A tyrosine set among helical leucines, with basic side chains to one side and acidic ones to another, distinguished the site studied on an HTH domain-containing protein from Campylobacter. All structures and effects described here were predicted, and none rested on a measurement.

The target sequence, possibly one domain of the protein, was: MIKLYDELMKNRQLTKSTQLVFYVLNDFYKSSKNTNKHGEKVCRIKSKDIQALLNISQQTVVRAMKALSKAGYIEVSHGYLHVYEIKVLKVFK

The starting design, an 84-residue minibinder, was: MSLEDDAREIRRAIRNLQNNLRNFKRQAKSGDARIEWLIYITRRLLRILLAYRKWLIKLIKKRSGSSGSEEEEEEEEARRARRH

In silico complex, binder last:
Amino acid sequence: MIKLYDELMKNRQLTKSTQLVFYVLNDFYKSSKNTNKHGEKVCRIKSKDIQALLNISQQTVVRAMKALSKAGYIEVSHGYLHVYEIKVLKVFK
Amino acid sequence: MSLEDDAREIRRAIRNLQNNLRNFKRQAKSGDARIEWLIYITRRLLRILLAYRKWLIKLIKKRSGSSGSEEEEEEEEARRARRH
């Protein structure tokens, strides 16, 4: 987990807010017991909860999700009732 | 961005999370499951960031000896503990 953060921090294309959002997602994903309809492990998290945890705006969460998806760290689908459904694609040491 | 700048940003994030934790704990008397979840996640994030900041500080300290032997580093540490 610490080594993953170090490699993520070296990615100069990501802001600190984006990196912190990934920490939230990665940590929650590792302990998740939730699966999607294909049996793949996912975590489900509300945008408002990420906003409250990190003191960031909805717009910043949207930007972070897009940046992480574009960089290949996560796969995002919008779930039921404004819940993000996240699959973490990269576990860096 | 420098390692020193990263350490400062992480320290600020830690302070913000500590403040949030206090606020969530005050709200916990409502019995709201969402607040309990926020407390849980905030504690986990603090553990991660505190460990990362500790690692960053060690990395900044080792900057002058970037290729040193592990065995020689133990001797150096012992000498520093005896400060005059």

Two binder helices formed the interface. On the first, Asp6 and Glu9 met target Lys16, while Asn20 hydrogen-bonded to target Asn55 and the backbone of Ala52 and Leu53. The second laid a hydrophobic stripe, from Trp37 to Trp55, across a target surface that included Leu53, Phe28, Met9 and that tyrosine, Tyr23. Binder Arg34 and Arg44 formed salt bridges with target Asp49 and Asp27, respectively.

The first variant changed isoleucine 48 to phenylalanine and alanine 51 to aspartate, and its predicted effect was to improve binding over the starting design. On the second helix, Ile48 had rested against target Tyr23, whereas Phe48 also reached Leu4 and Tyr5. Asp51 lost the alanine's marginal contact with target Ile2. The larger ring probably filled the hydrophobic patch better, although neither mutation was tested alone. Both were carried into the current lead.

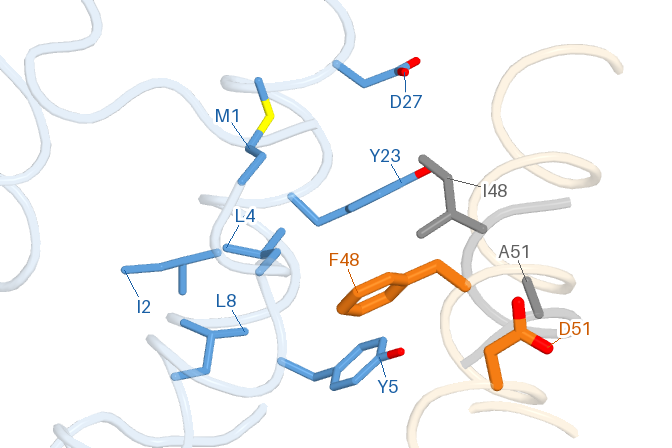
Isoleucine 48 to phenylalanine and alanine 51 to aspartate (old side chains gray, new orange), with target Leu4, Tyr5 and Tyr23 in blue. Each close-up shows one of several predicted models, with close polar atoms joined by dashes; the text goes by what most predictions agree on, which may be fewer bonds.

Changing isoleucine 14 to valine and leucine 45 to isoleucine in the current lead seemed unfavorable to predicted binding. Position 14 had no persistent target contact in either form. Ile45 kept the leucine's contact with target Tyr23 and added Val24, but binder Asn20 lost its hydrogen bond to target Asn55, a loss that may have outweighed the extra packing.

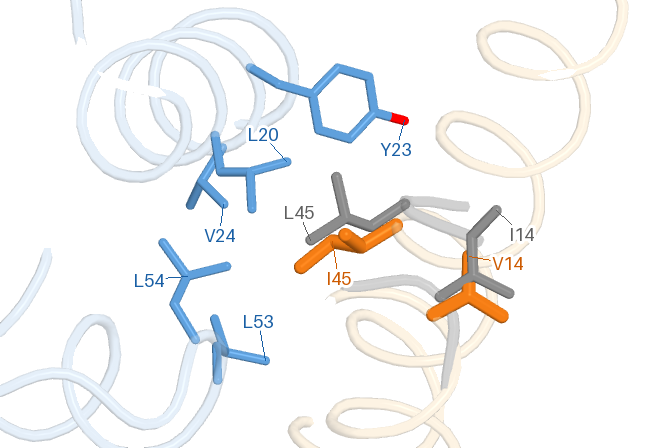
Leucine 45 to isoleucine and isoleucine 14 to valine, with target Leu20, Tyr23 and Val24.

There was reason to expect weaker binding when leucine 45 to isoleucine was instead paired with histidine 84 to glutamine. The terminal residue engaged the target in neither form. Ile45 touched target Tyr23 and Leu53, and the bond from binder Asn20 to target Asn55 again disappeared. This recurrence suggested that a β-branched side chain at position 45 subtly altered how the helices sat.

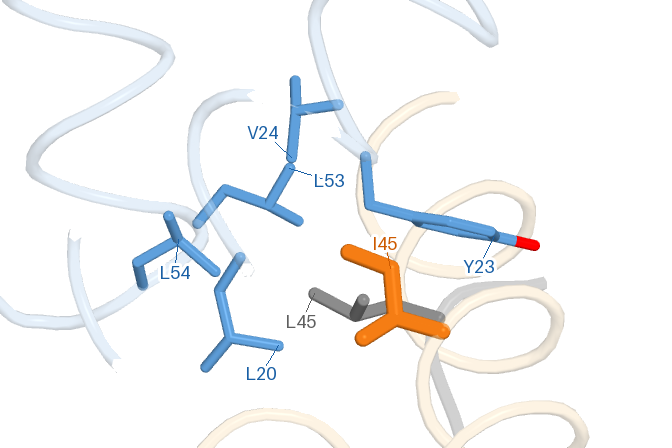
Leucine 45 to isoleucine, with target Tyr23, Val24 and Leu53.

Predicted affinity after mutating leucine 3 to phenylalanine and asparagine 20 to phenylalanine stood far below that of the current lead. On the first helix, Leu3 had lain against target Met9, and Asn20 had bonded to target Asn55 and the Leu53 backbone. The variant could not be placed reliably, but a phenyl ring cannot replace an amide's hydrogen bonds, which offered a likely explanation.

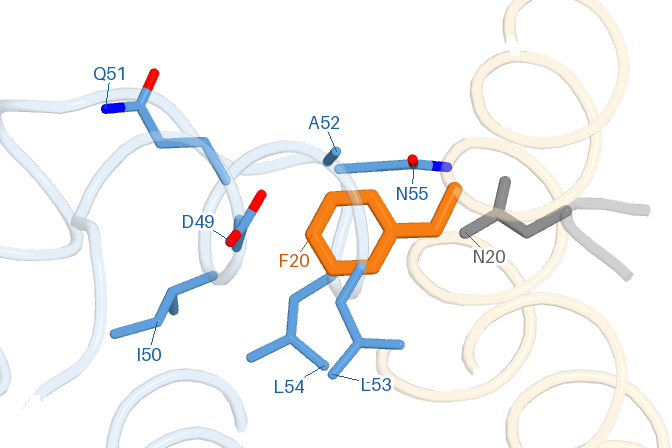
Asparagine 20 to phenylalanine, superimposed on the earlier design's pose, with target Leu53 and Asn55.

With the single mutation of asparagine 20 to tyrosine in place, modelled binding fell sharply. No dependable arrangement of the complex emerged. Tyrosine can form hydrogen bonds, but its hydroxyl presumably lay too far out to serve target Leu53 and Asn55 as the short amide had.

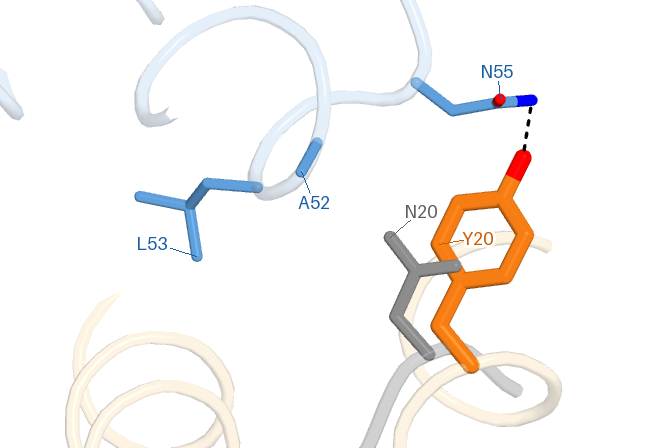
Asparagine 20 to tyrosine, with target Ala52, Leu53 and Asn55.

The computed effect of changing aspartate 6 to glutamine and leucine 49 to isoleucine was to reduce binding greatly. Asp6 had formed salt bridges with target Arg12 and Lys16, and Leu49 had contacted target Leu20. The new geometry was uncertain, so the cause could have been the lost charge, the added β-branching, or both.

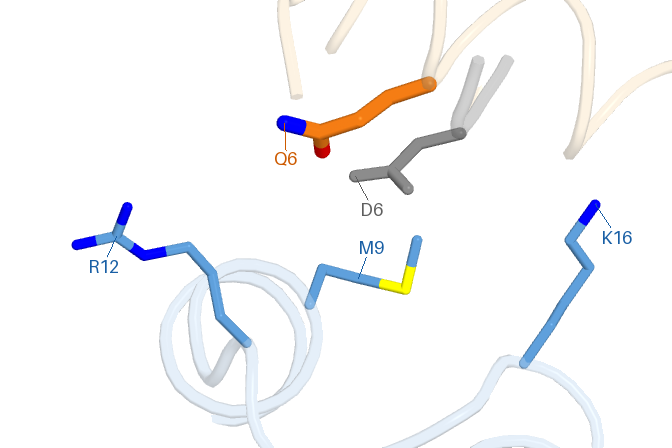
Aspartate 6 to glutamine, with target Met9, Arg12 and Lys16.

Mutating serine 2 to tyrosine and leucine 56 to tyrosine appeared highly unfavorable to predicted binding. Ser2, in the N-terminal loop, had only grazed target Arg12, as Leu56 on the second helix had grazed target Met9. Such light contacts did not explain so large an effect, and the variant gave no trustworthy complex to inspect.

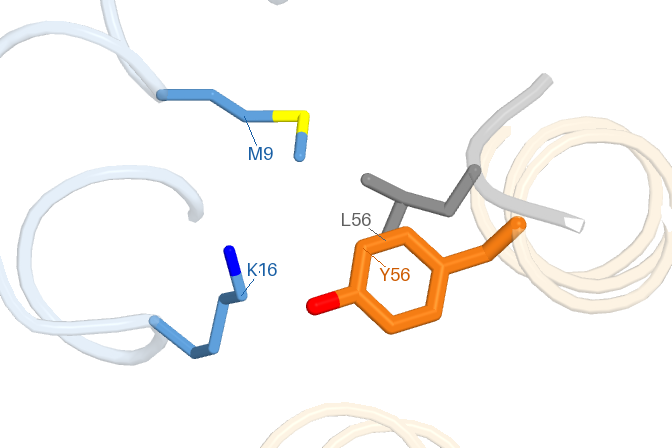
Leucine 56 to tyrosine, with target Met9 and Lys16.

Changing glutamate 9 to aspartate and isoleucine 10 to valine was expected to make binding weaker. Both original first-helix residues had leaned on target Lys16, and neither replacement maintained a target contact. Each mutation preserved chemical character while removing one carbon, which suggested that reach mattered around this lysine.

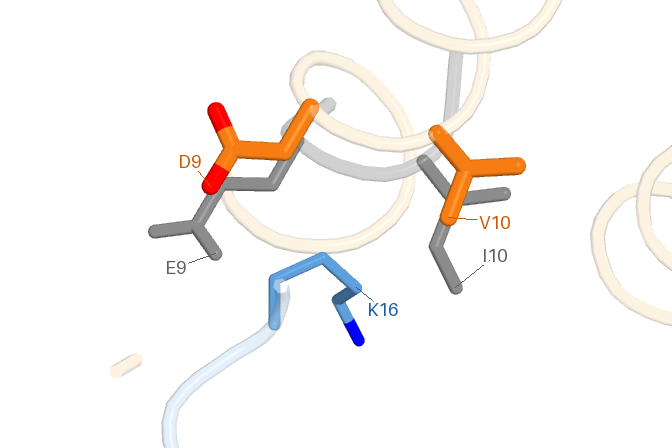
Glutamate 9 to aspartate and isoleucine 10 to valine, with target Lys16.

After phenylalanine 24 to alanine and arginine 34 to phenylalanine, computed affinity lay far below that of the current lead. Phe24 had only brushed target Ala52, while Arg34 had paired with target Asp49. The new contacts could not be assigned, but phenylalanine could not supply that salt bridge, and alanine may have left a gap in the binder's own packing.

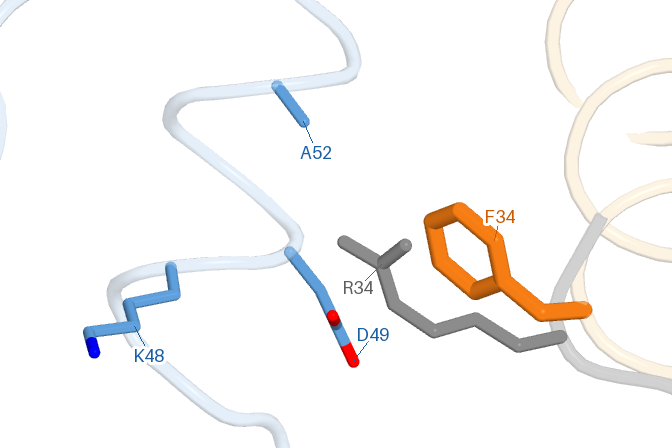
Arginine 34 to phenylalanine, with target Lys48, Asp49 and Ala52.

With only arginine 34 to methionine introduced, predicted binding also dropped steeply, and the binder's position became uncertain. Methionine is long and flexible but uncharged, so the result pointed to a need for a polar, preferably positive, partner for target Asp49.

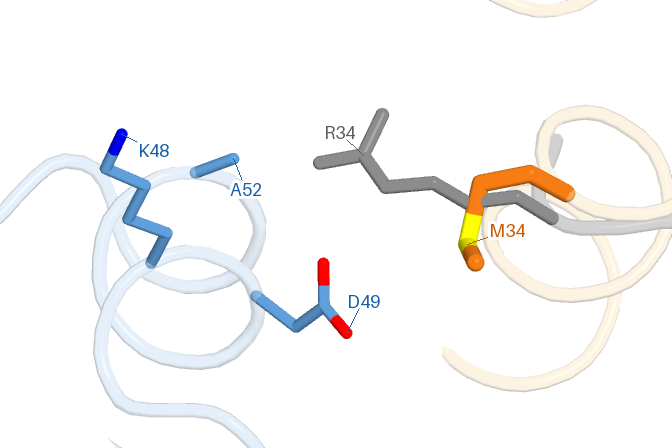
Arginine 34 to methionine, with target Lys48, Asp49 and Ala52.

What phenylalanine 24 to isoleucine did on its own was to reduce modelled binding severely. The ring's faint contact with target Ala52 did not account for this, and no reliable complex was obtained. Phe24 may have braced the binder's helices, a role that neither isoleucine nor the earlier alanine would have filled.

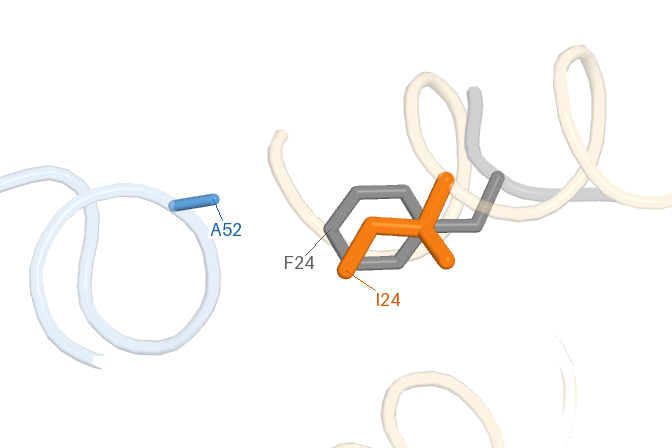
Phenylalanine 24 to isoleucine, with target Ala52.

Serine 2 to aspartate, combined with asparagine 20 to phenylalanine, seemed strongly detrimental to predicted binding. An acid near target Arg12 was chemically plausible, but the model settled on no clear binding mode. Every aromatic replacement of Asn20 had fared similarly, consistent with a need for its hydrogen bonds to target Leu53 and Asn55.

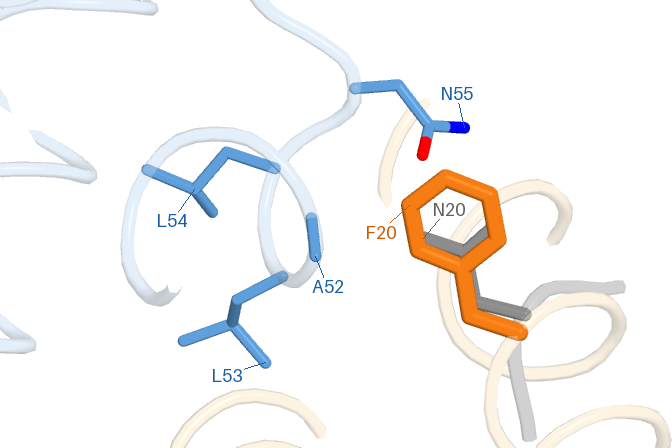
Asparagine 20 to phenylalanine, overlaid on the earlier design's pose, with target Ala52, Leu53 and Asn55.

There were grounds to expect stronger binding from aspartate 6 to glutamate together with tryptophan 55 to valine. Glu6 kept the salt bridge to target Arg12, though not to Lys16 in this model. Trp55 had covered target Tyr5, Asp6 and Met9 and hydrogen-bonded to that aspartate, whereas Val55 touched only Tyr5. These reduced contacts did not explain the gain, and neither mutation could be credited alone. Both entered the current lead.

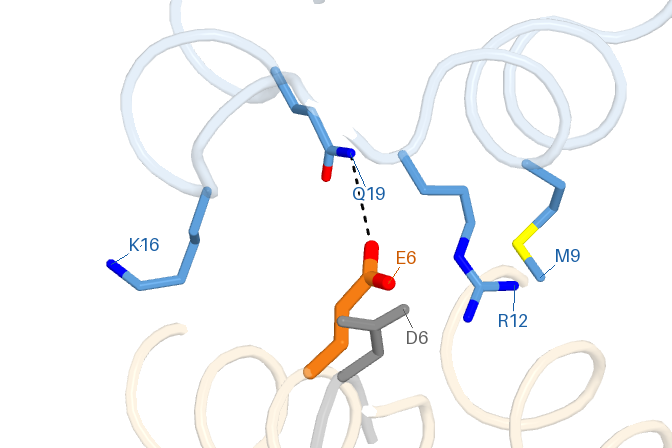
Aspartate 6 to glutamate, with target Arg12, Lys16 and Gln19.

Modelled affinity after leucine 3 to tyrosine and phenylalanine 48 to leucine stood below that of the updated lead. Tyr3 lost the leucine's slight contacts with target Met9 and Arg12. Leu48 retained target Tyr5 and Tyr23 and gained Met1, but gave up Leu4 and Leu8, while binder Arg44 lost a backbone hydrogen bond with target Tyr23. Leucine may have fitted this patch less well than the ring.

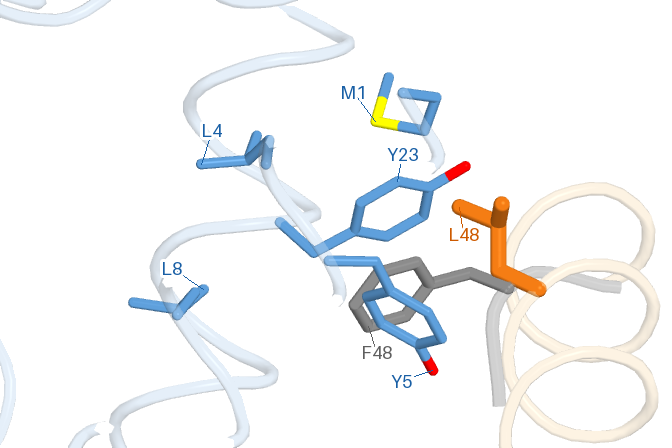
Phenylalanine 48 to leucine, with target Leu4, Tyr5, Leu8 and Tyr23.

With arginine 34 to glutamine and phenylalanine 48 to arginine in place, computed binding fell. Gln34 held target Asp49 by a hydrogen bond instead of a salt bridge. Arg48 stayed against target Tyr23 and paired with Asp27, but left Leu4 and Leu8 and approached the like-charged Lys30. The binder shifted, and its Glu6 lost target Arg12. The new polar contacts apparently did not repay these losses.

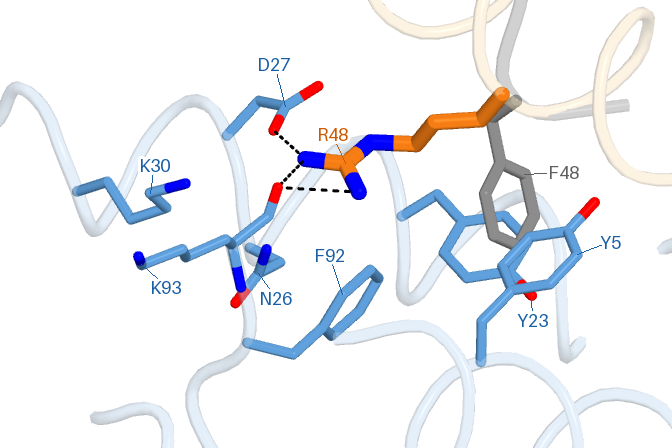
Phenylalanine 48 to arginine, with target Tyr5, Tyr23, Asp27 and Lys30.

The predicted effect of leucine 17 to glutamine was to improve binding greatly over the current lead. On the first helix, Leu17 had scarcely reached target Leu53, whereas Gln17 hydrogen-bonded to its backbone, one turn from binder Asn20. Binder Trp37 also gained contact with target Leu53, and Arg44 no longer lay close to target Lys30, although Leu49 parted from target Leu20. A second amide probably secured a stretch of backbone to which leucine could offer no bond. The mutation was retained.

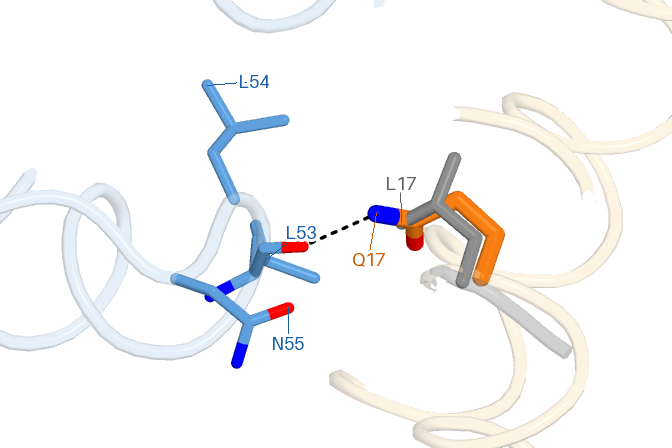
Leucine 17 to glutamine, with target Leu53, Leu54 and Asn55.

This variant was the best overall, differing from the start by Glu6, Gln17, Phe48, Asp51 and Val55. Its predicted binding was far better than that of the starting design, and its interface was modelled with confidence.

Its sequence was: MSLEDEAREIRRAIRNQQNNLRNFKRQAKSGDARIEWLIYITRRLLRFLLDYRKVLIKLIKKRSGSSGSEEEEEEEEARRARRH

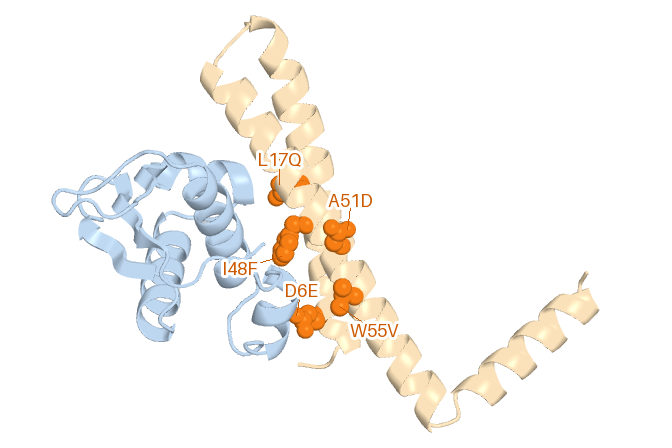
The final complex, with the target pale blue, the binder pale orange and the side chains that differ from the start as orange spheres.

Taken together, the predictions favored a hydrophobic second helix held between polar anchors. At one end, amides at binder positions 17 and 20 engaged the backbone of target Leu53, the latter also reaching Asn55, and arginine at 34 paired with target Asp49. At the other, an acid at position 6 bridged target Arg12 and Lys16 in the final model, with binder Glu9 and Ile10 long enough to reach the lysine. Along the second helix, the favored design placed Trp37, Leu38 and Ile41 on target Leu53, Arg44 beside target Asp27, Leu45 on target Tyr23, and an aromatic ring at 48 among target Leu4, Tyr5 and Tyr23. Binder Tyr52 and Val55 covered target Tyr5 and Met9.

The predictions most directly disfavored an aromatic residue at position 20, a hydrophobic one at 34 and loss of the ring at 24. On the less certain evidence of paired mutations, they also argued against β-branching at 45 or 49, a neutral residue at 6, shorter side chains at 9 and 10, leucine or arginine at 48, and aromatic bulk at 2, 3 or 56.